Engineer: The target is a YwqK family antitoxin from Nocardiopsaceae, possibly just one domain of it: MKRVRDDEVDGDEFGTLLYEGEPFTGEVVEAAPSGQIISLMTYKDGYEDGPWLEWYPDGSPRIEGQNVFGKGAVGRWREWYSNGQLAKDQEFDERGNEISRRQWDEDGNLVEDVMYRK

The starting design is a 68-residue minibinder: MTADEELLLRLERRIAETSALIAEYERLIAATPPDSPEAQEYRRILRYLEQMRDFFIRFRRKVLKRMQ

Co-folded model of the target and the binder:
């Protein structure tokens, strides 16, 4: 799979990610000044498809999830605070519908817990 | 007007348009039973609009940086 840097890609007013003027298929990575990778975002034909990963500059996870082209978010998505505390834990079905969501504050107190019935 | 200035204006328009739609879908969700099929669809659309707006904001940041 082709991998390019975030500073090599552009966008258009329709929301398409472009590499060398064409809709991009592959991974887009961004690094902090230290060289630490802080994002890896996967695209197909200029739109989100595949892993979506972000890290804090110290290398700890910030966001973990995945997209499917035409569906958006699928499966499990998690987000953390910089202190390592889990901030959000979501589940999406294969069609991109949110099934559940839990959220915590920085101290680990649960502040939202939602389950949607089908 | 330069090409970048024209692009910036179109991006600001897109951000405003998606923000207005986000607010509309937030109101629809609030007025709809949360477990209904309608609310499920509205939440999908809202998430898509939020992703689009985030894309435009990131792209605007790149354009502004390029103009410096």
């Amino acid at each position: 799979m082709k991998r390019v840097r975030d500073d090599e890609v552009d966008g258009d007013e329709f929301g398409t990610l472009l590499y060398e003027g064409e809709p991009f298929t592959g991974e887009v990575v961004e690094a902090a000044p230290s060289g630490q990778i802080i994002s890896l975002m996967t695209y197909k034909d200029g739109y989100e498809d595949g892993p979506w990963l972000e890290w804090y500059p110290d290398g700890s996870p910030r966001i973990e999830g995945q997209n499917v082209f035409g569906k958006g978010a699928v499966g499990r998505w998690r987000e953390w605070y910089s202190n390592g505390q889990l901030a959000k834990d979501q589940e999406f079905d294969e069609r991109g519908n949110e099934i559940s969501r839990r959220q915590w504050d920085e101290d680990g107190n649960l502040v939202e817990d939602v389950m949607y019935r089908k | 007007m330069t090409a970048d200035e024209e692009l910036l204006l179109r991006l600001e328009r897109r951000i405003a348009e998606t923000s207005a739609l986000i607010a509309e879908y937030e109101r629809l969700i609030a007025a709809t039973p949360p477990d209904s099929p309608e609310a499920q669809e509205y939440r999908r659309i809202l998430r898509y609009l939020e992703q689009m707006r985030d894309f435009f904001i990131r792209f605007r940041r790149k354009v502004l940086k390029r103009m410096q």

How does it sit?

Analyst: All the structures and binding outcomes here are computed predictions, not measurements. The binder leans mainly on its second helix. Its F55, F56 and F59 cover target residues D10 to L17, while its K62 and R66 form salt bridges with target D6 and D10. Binder Q40, R43, R44 and R47 reach the area around target F92, G96, N97 and Y116. From the first helix, R10 and R14 meet target E13, and D35 in the loop meets target R117.

Engineer: That is our baseline. Binder F55 rests against target G11, G15, T16 and L17. Does F55->Y do anything to binding at all?

Analyst: Yes, it greatly weakens predicted binding. Tyrosine hydrogen-bonds to the target backbone at D12 and T16 but packs only against G15, and binder F56 loses target F14 and G15. The hydroxyl probably disturbs a close nonpolar fit.

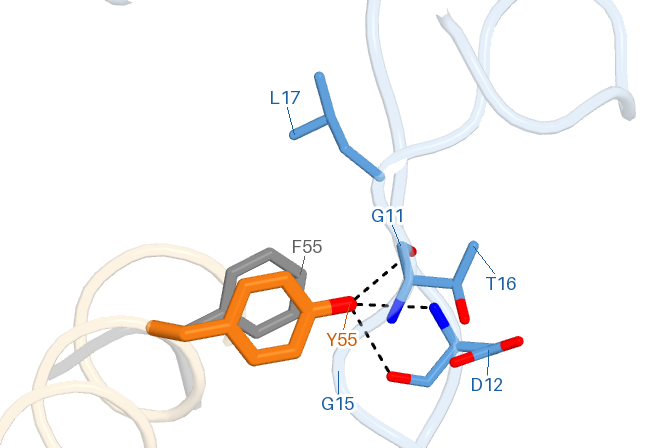
Binder F55->Y by target G11, D12, G15, T16 and L17, with the old side chain gray, the new one orange and target residues blue. These views use one predicted model apiece and draw its polar contacts as dashes; a bond that most other predictions lack is treated as absent in the text.

Engineer: Binder D35 touches target R117 and hydrogen-bonds to its backbone. Does binding survive D35->S intact?

Analyst: Yes, it is predicted to stay about the same. Serine makes no lasting target contact, suggesting that the aspartate's interactions contribute little.

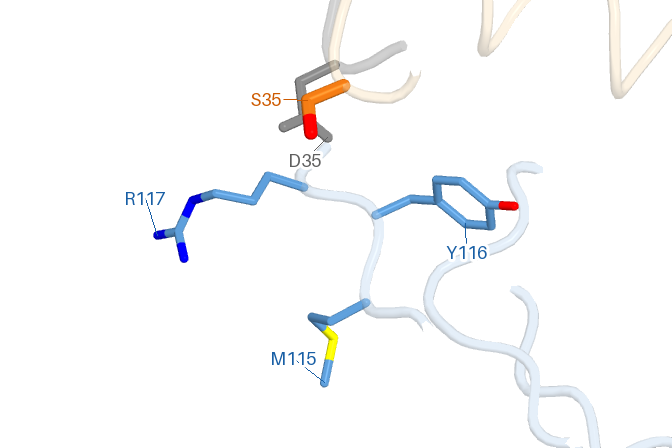
Binder D35->S near target M115, Y116 and R117.

Engineer: At that same position beside target R117, does D35->F weaken or strengthen the association?

Analyst: Neither, as modelled. The ring lies against target Y116 instead, and binder R14 gains a salt bridge to target E13. This loop position seems tolerant. Neutral substitutions aren't carried forward, so D35 stays.

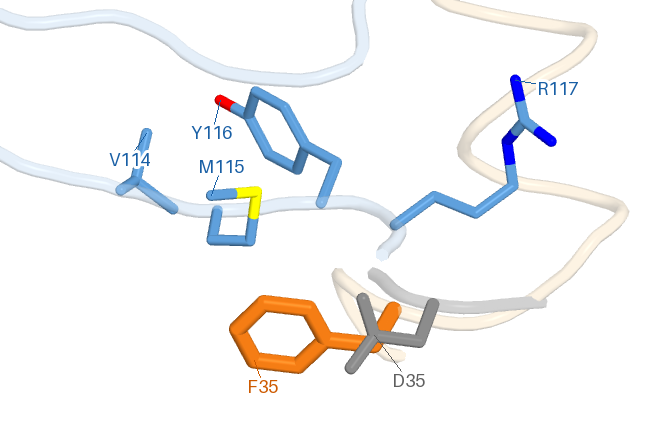
Binder D35->F beside target V114 through R117.

Engineer: Binder Q40, early in the second helix, touches target N97. Does Q40->F give better affinity than the baseline has?

Analyst: Yes, better predicted affinity, and this variant becomes the baseline. Phenylalanine keeps target N97 and also reaches Y116, R117 and K118, while binder D35 picks up target Y116. The broad ring likely helps by spanning two segments of the target.

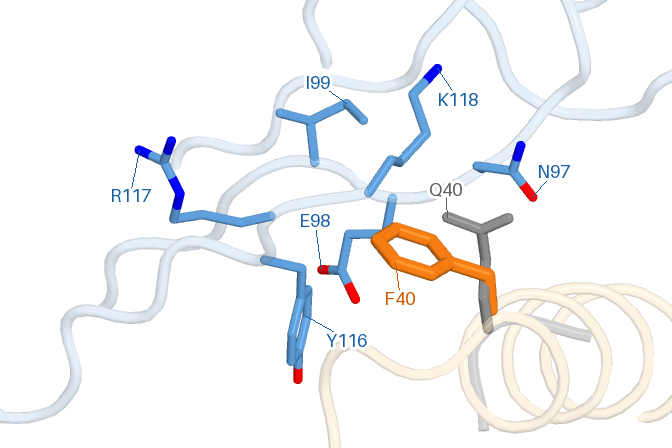
Binder Q40->F among target N97, Y116, R117 and K118.

Engineer: Binder R10, in the first helix, forms a salt bridge with target E13. Does R10->V affect binding at all?

Analyst: Not really, the prediction is neutral. Valine only grazes target E13 and cannot pair with its charge. The bridge may be worth little, as is common where water competes for charged groups.

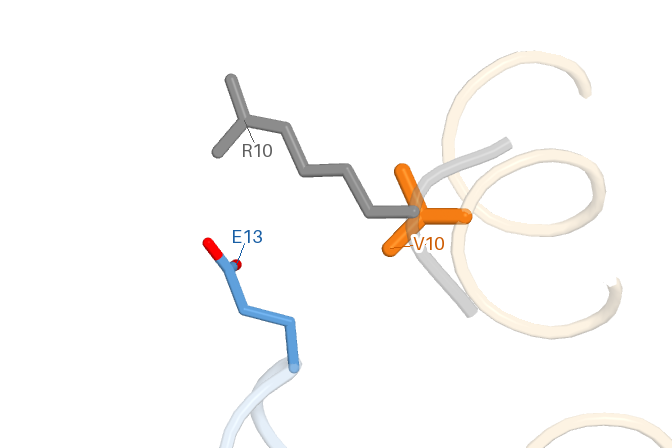
Binder R10->V with target E13.

Engineer: Binder R43, in the second helix, lies against target Y116. Does binding survive R43->Q intact?

Analyst: No, it weakens sharply in the prediction. The shorter glutamine hardly reaches target Y116, and binder P34 and D35 lose that tyrosine too. Arginine's long, flat-ended cation suits an aromatic ring and may hold this one against the binder's loop.

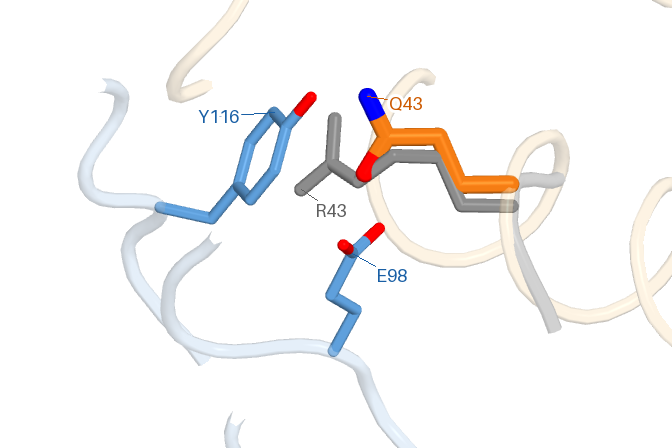
Binder R43->Q near target E98 and Y116.

Engineer: Farther along that helix, binder R58 just brushes target Y43 and W52. Does R58->E weaken or strengthen the association?

Analyst: It greatly weakens the computed association. Glutamate finds no stable partner, and the binder adopts a different pose. A negative charge is plausibly repelled by this acidic region of the target.

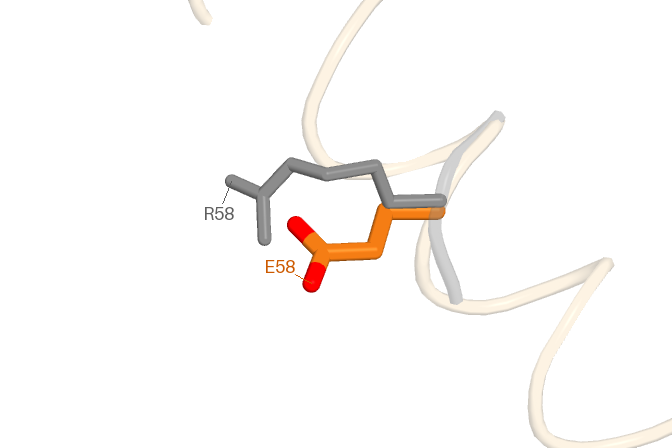
Binder R58->E, with the old binder overlaid on the new pose.

Engineer: Binder F40 now spans target N97, Y116, R117 and K118. Does F40->S improve on the baseline's affinity?

Analyst: No, predicted affinity is poorer. Serine hydrogen-bonds to target N97 but loses the rest, and that small polar contact apparently cannot replace the ring's packing.

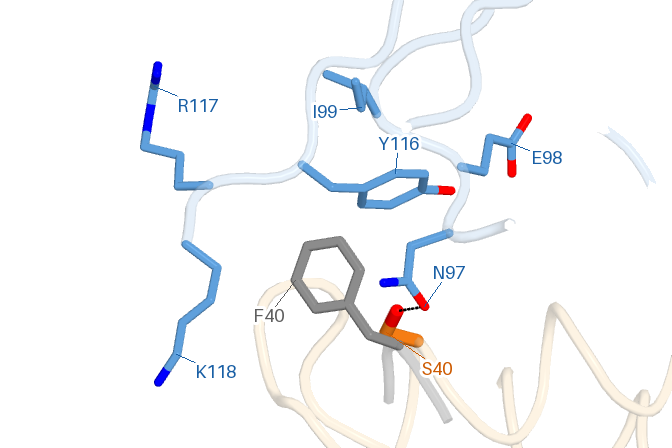
Binder F40->S among target N97, Y116, R117 and K118.

Engineer: Binder M52, midway along the second helix, makes glancing contact with target F14. Does M52->I do anything to binding?

Analyst: Not really, it is modelled as neutral. Isoleucine settles against target G15, and binder R58 against target W52. Either hydrophobic side chain seems adequate here.

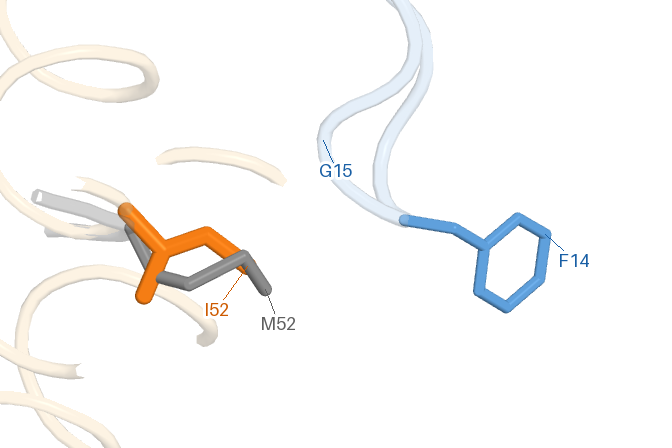
Binder M52->I beside target F14 and G15.

Engineer: Binder F55 still covers target G11, G15, T16 and L17. With binder F40 in place, does binding come through F55->Y intact?

Analyst: No, it is predicted to weaken. Tyrosine again bonds to the backbone of target D12 and T16, and it packs against G15 and T16 but loses G11 and L17. Those bonds probably fail to repay the lost packing and the cost of stripping water from the hydroxyl.

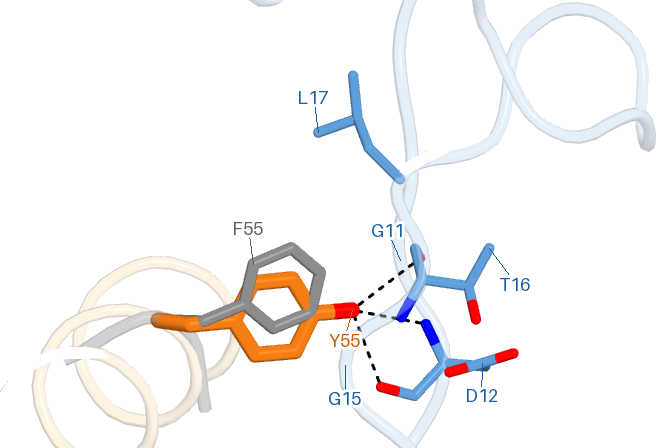
Binder F55->Y by target G11, D12, G15, T16 and L17.

Engineer: Binder R47, in the second helix, rests on target A73 and F92. Does R47->W weaken or strengthen the association?

Analyst: It is expected to do neither. Tryptophan keeps both contacts and adds target W77, so extra aromatic packing here appears to bring no net benefit.

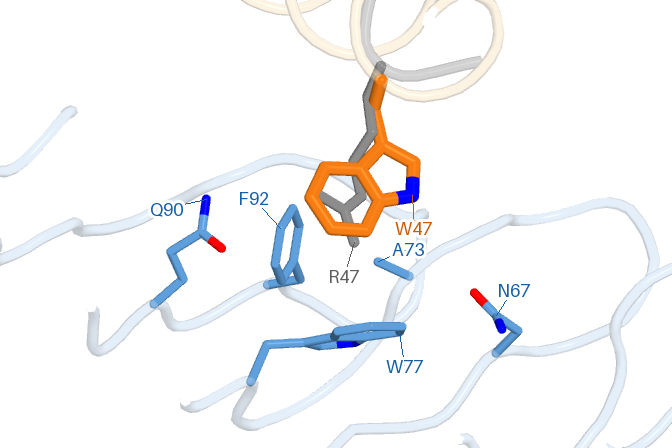
Binder R47->W near target A73, W77 and F92.

Engineer: Binder D35 now touches target Y116 as well as R117. Does D35->E give better affinity?

Analyst: No, predicted affinity is about equal. Glutamate preserves the charge, the packing and the bond to target R117's backbone, so the loop seems to accommodate its extra length.

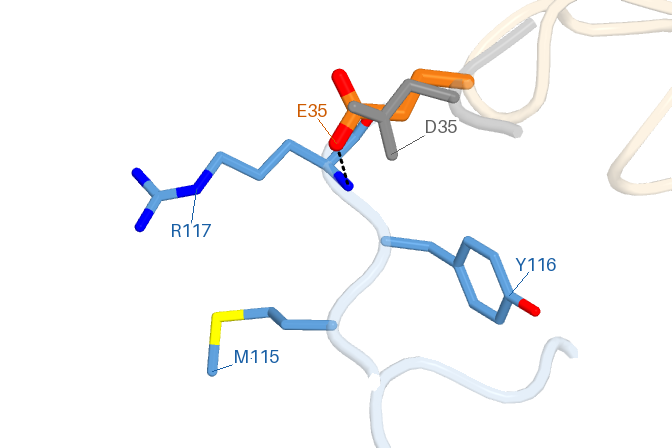
Binder D35->E beside target M115, Y116 and R117.

Engineer: Binder R47->G removes the side chain lying on target A73 and F92. Does that change binding at all?

Analyst: Not appreciably, by prediction. Glycine has no persistent target contact, while binder Q51 gains a hydrogen bond to target N67 and binder R58 meets target W52. Either the arginine is dispensable or those gains compensate.

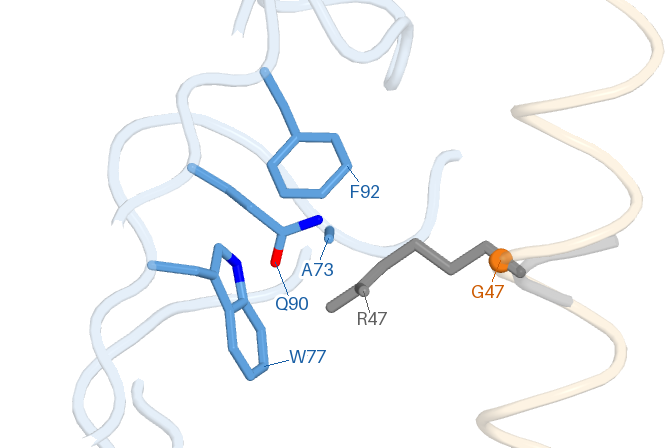
Binder R47->G near target A73, W77, Q90 and F92.

Engineer: Binder F40->Y adds a hydroxyl to the ring that touches target N97 and Y116 through K118. Does binding survive intact?

Analyst: No, modelled binding weakens. Tyrosine keeps all that packing and adds hydrogen bonds to the backbone of target Y116, R117 and K118, so the contacts don't explain the loss. Taking the hydroxyl out of water may cost more than it returns.

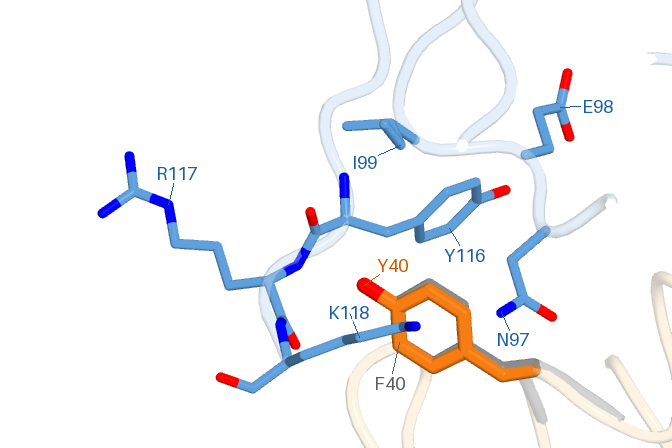
Binder F40->Y among target N97, Y116, R117 and K118.

Engineer: Binder P34, in the loop, sits against target Y116. Does P34->F weaken or strengthen the association?

Analyst: It weakens the predicted association. Phenylalanine touches target V114 and Y116, but binder D35 loses its target contacts. Those seemed dispensable earlier, so the likelier cause is a change in the loop's shape without the rigid proline.

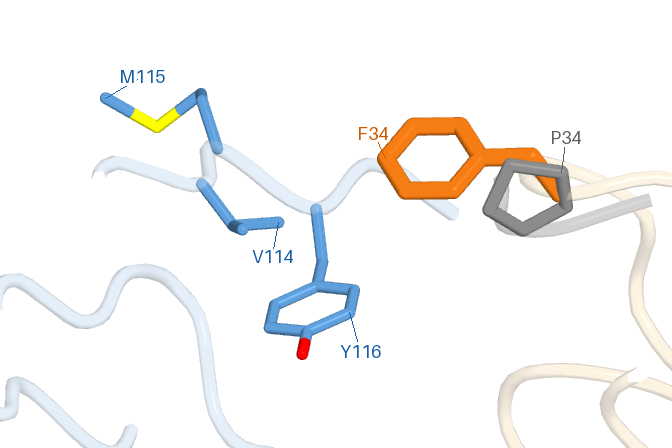
Binder P34->F beside target V114, M115 and Y116.

Engineer: Returning to binder R10 and its salt bridge with target E13, does R10->Y give better affinity than the baseline has?

Analyst: No, computed affinity is poorer. Tyrosine touches target E13 and bonds to its backbone, while binder R14 loses its own bond there. Since valine was tolerated, crowding by the ring is a more plausible cause than the missing charge.

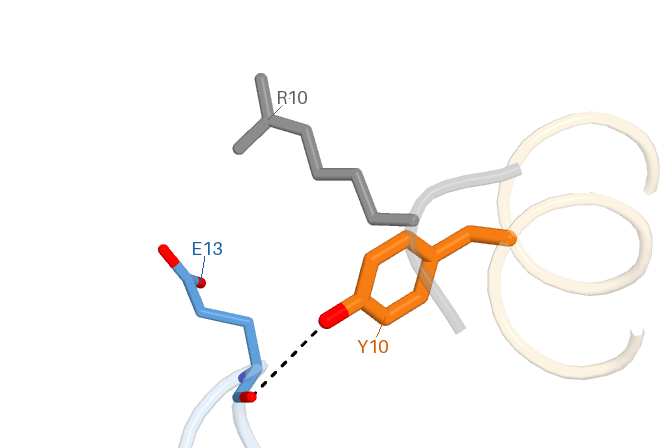
Binder R10->Y with target E13.

Engineer: Binder E50, in the second helix, has no consistent contact with the target. Does E50->L do anything to binding at all?

Analyst: Yes, it strengthens predicted binding and joins the baseline. Leucine makes no lasting target contact either, but binder R58 gains a hydrogen bond to target Y43, and binder R14 and F59 gain packing on target E13 and V9, respectively. The effect looks indirect: leucine may stabilize the helix, or removing a negative charge may suit the acidic target.

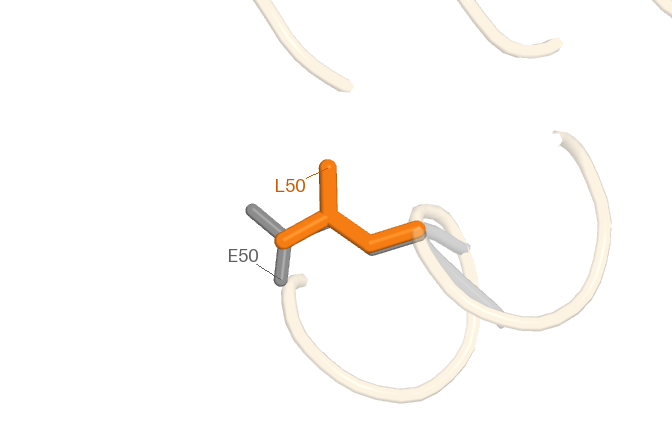
Binder E50->L, with no target residue close enough to draw.

Engineer: On this baseline, binder F40 still meets target N97 and Y116 through K118. Does binding withstand F40->T?

Analyst: No, it is predicted to weaken greatly. Threonine touches only target N97. Farther away, binder R58 loses its bond to target Y43, and binder F59 loses target V9 and L17. A short, beta-branched residue probably both fails to span the site and unsettles the helix.

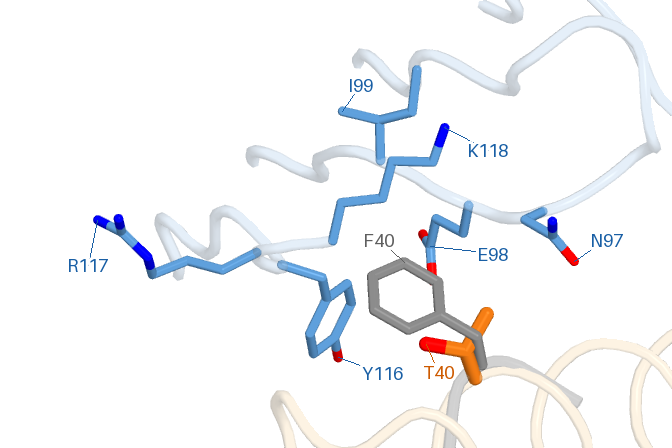
Binder F40->T among target N97, Y116, R117 and K118.

Engineer: Binder Q51, in the second helix, touches and hydrogen-bonds to target E48. Does Q51->R weaken or strengthen the association?

Analyst: Neither, in the prediction. Arginine forms a salt bridge with target E48 and a hydrogen bond with target N67, apparently an even trade of polar interactions. Q51 stays.

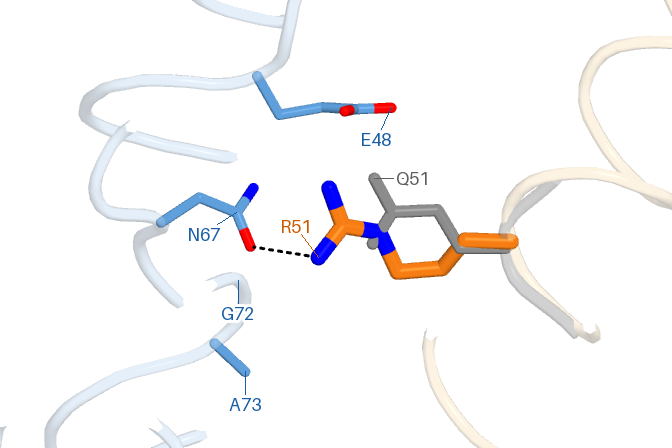
Binder Q51->R near target E48, N67, G72 and A73.

Engineer: Which design comes out best overall?

Analyst: The one carrying Q40->F and E50->L, which has a confidently modelled interface and is predicted to bind far better than the start: MTADEELLLRLERRIAETSALIAEYERLIAATPPDSPEAFEYRRILRYLLQMRDFFIRFRRKVLKRMQ

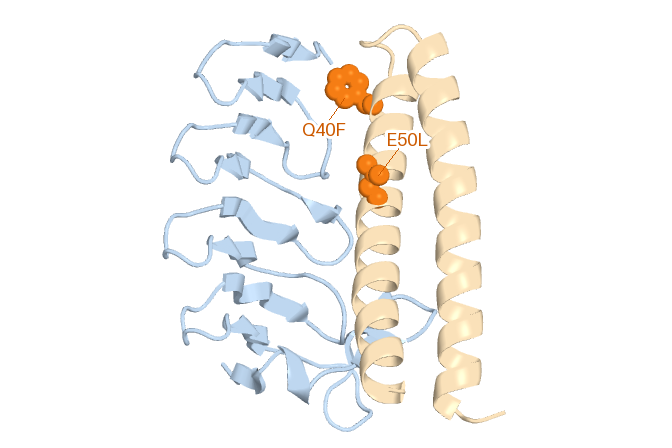
The whole final complex, with the target pale blue, the binder pale orange and binder F40 and L50 as orange spheres.

Engineer: What does this target want from a binder?

Analyst: The predictions favor phenylalanine at two binder positions: 55, over target G11 and G15 through L17, and 40, between target N97 and Y116 through K118. They also favor binder R43 and P34 against target Y116, arginine over glutamate at binder position 58, and leucine over glutamate at 50. Binder F56, F59, K62 and R66 add packing and salt bridges along target D6 to L17, though no substitution tests their importance. Binder positions 35, 47, 51 and 52 tolerate the replacements tried, without gain.

In the binder, the predictions argue against small polar residues at 40, glutamine at 43, a negative charge at 58, and bulky rings at 10 or 34. They also disfavor tyrosine at 40 or 55, where added hydrogen bonds come with weaker predicted binding than the plain ring gives.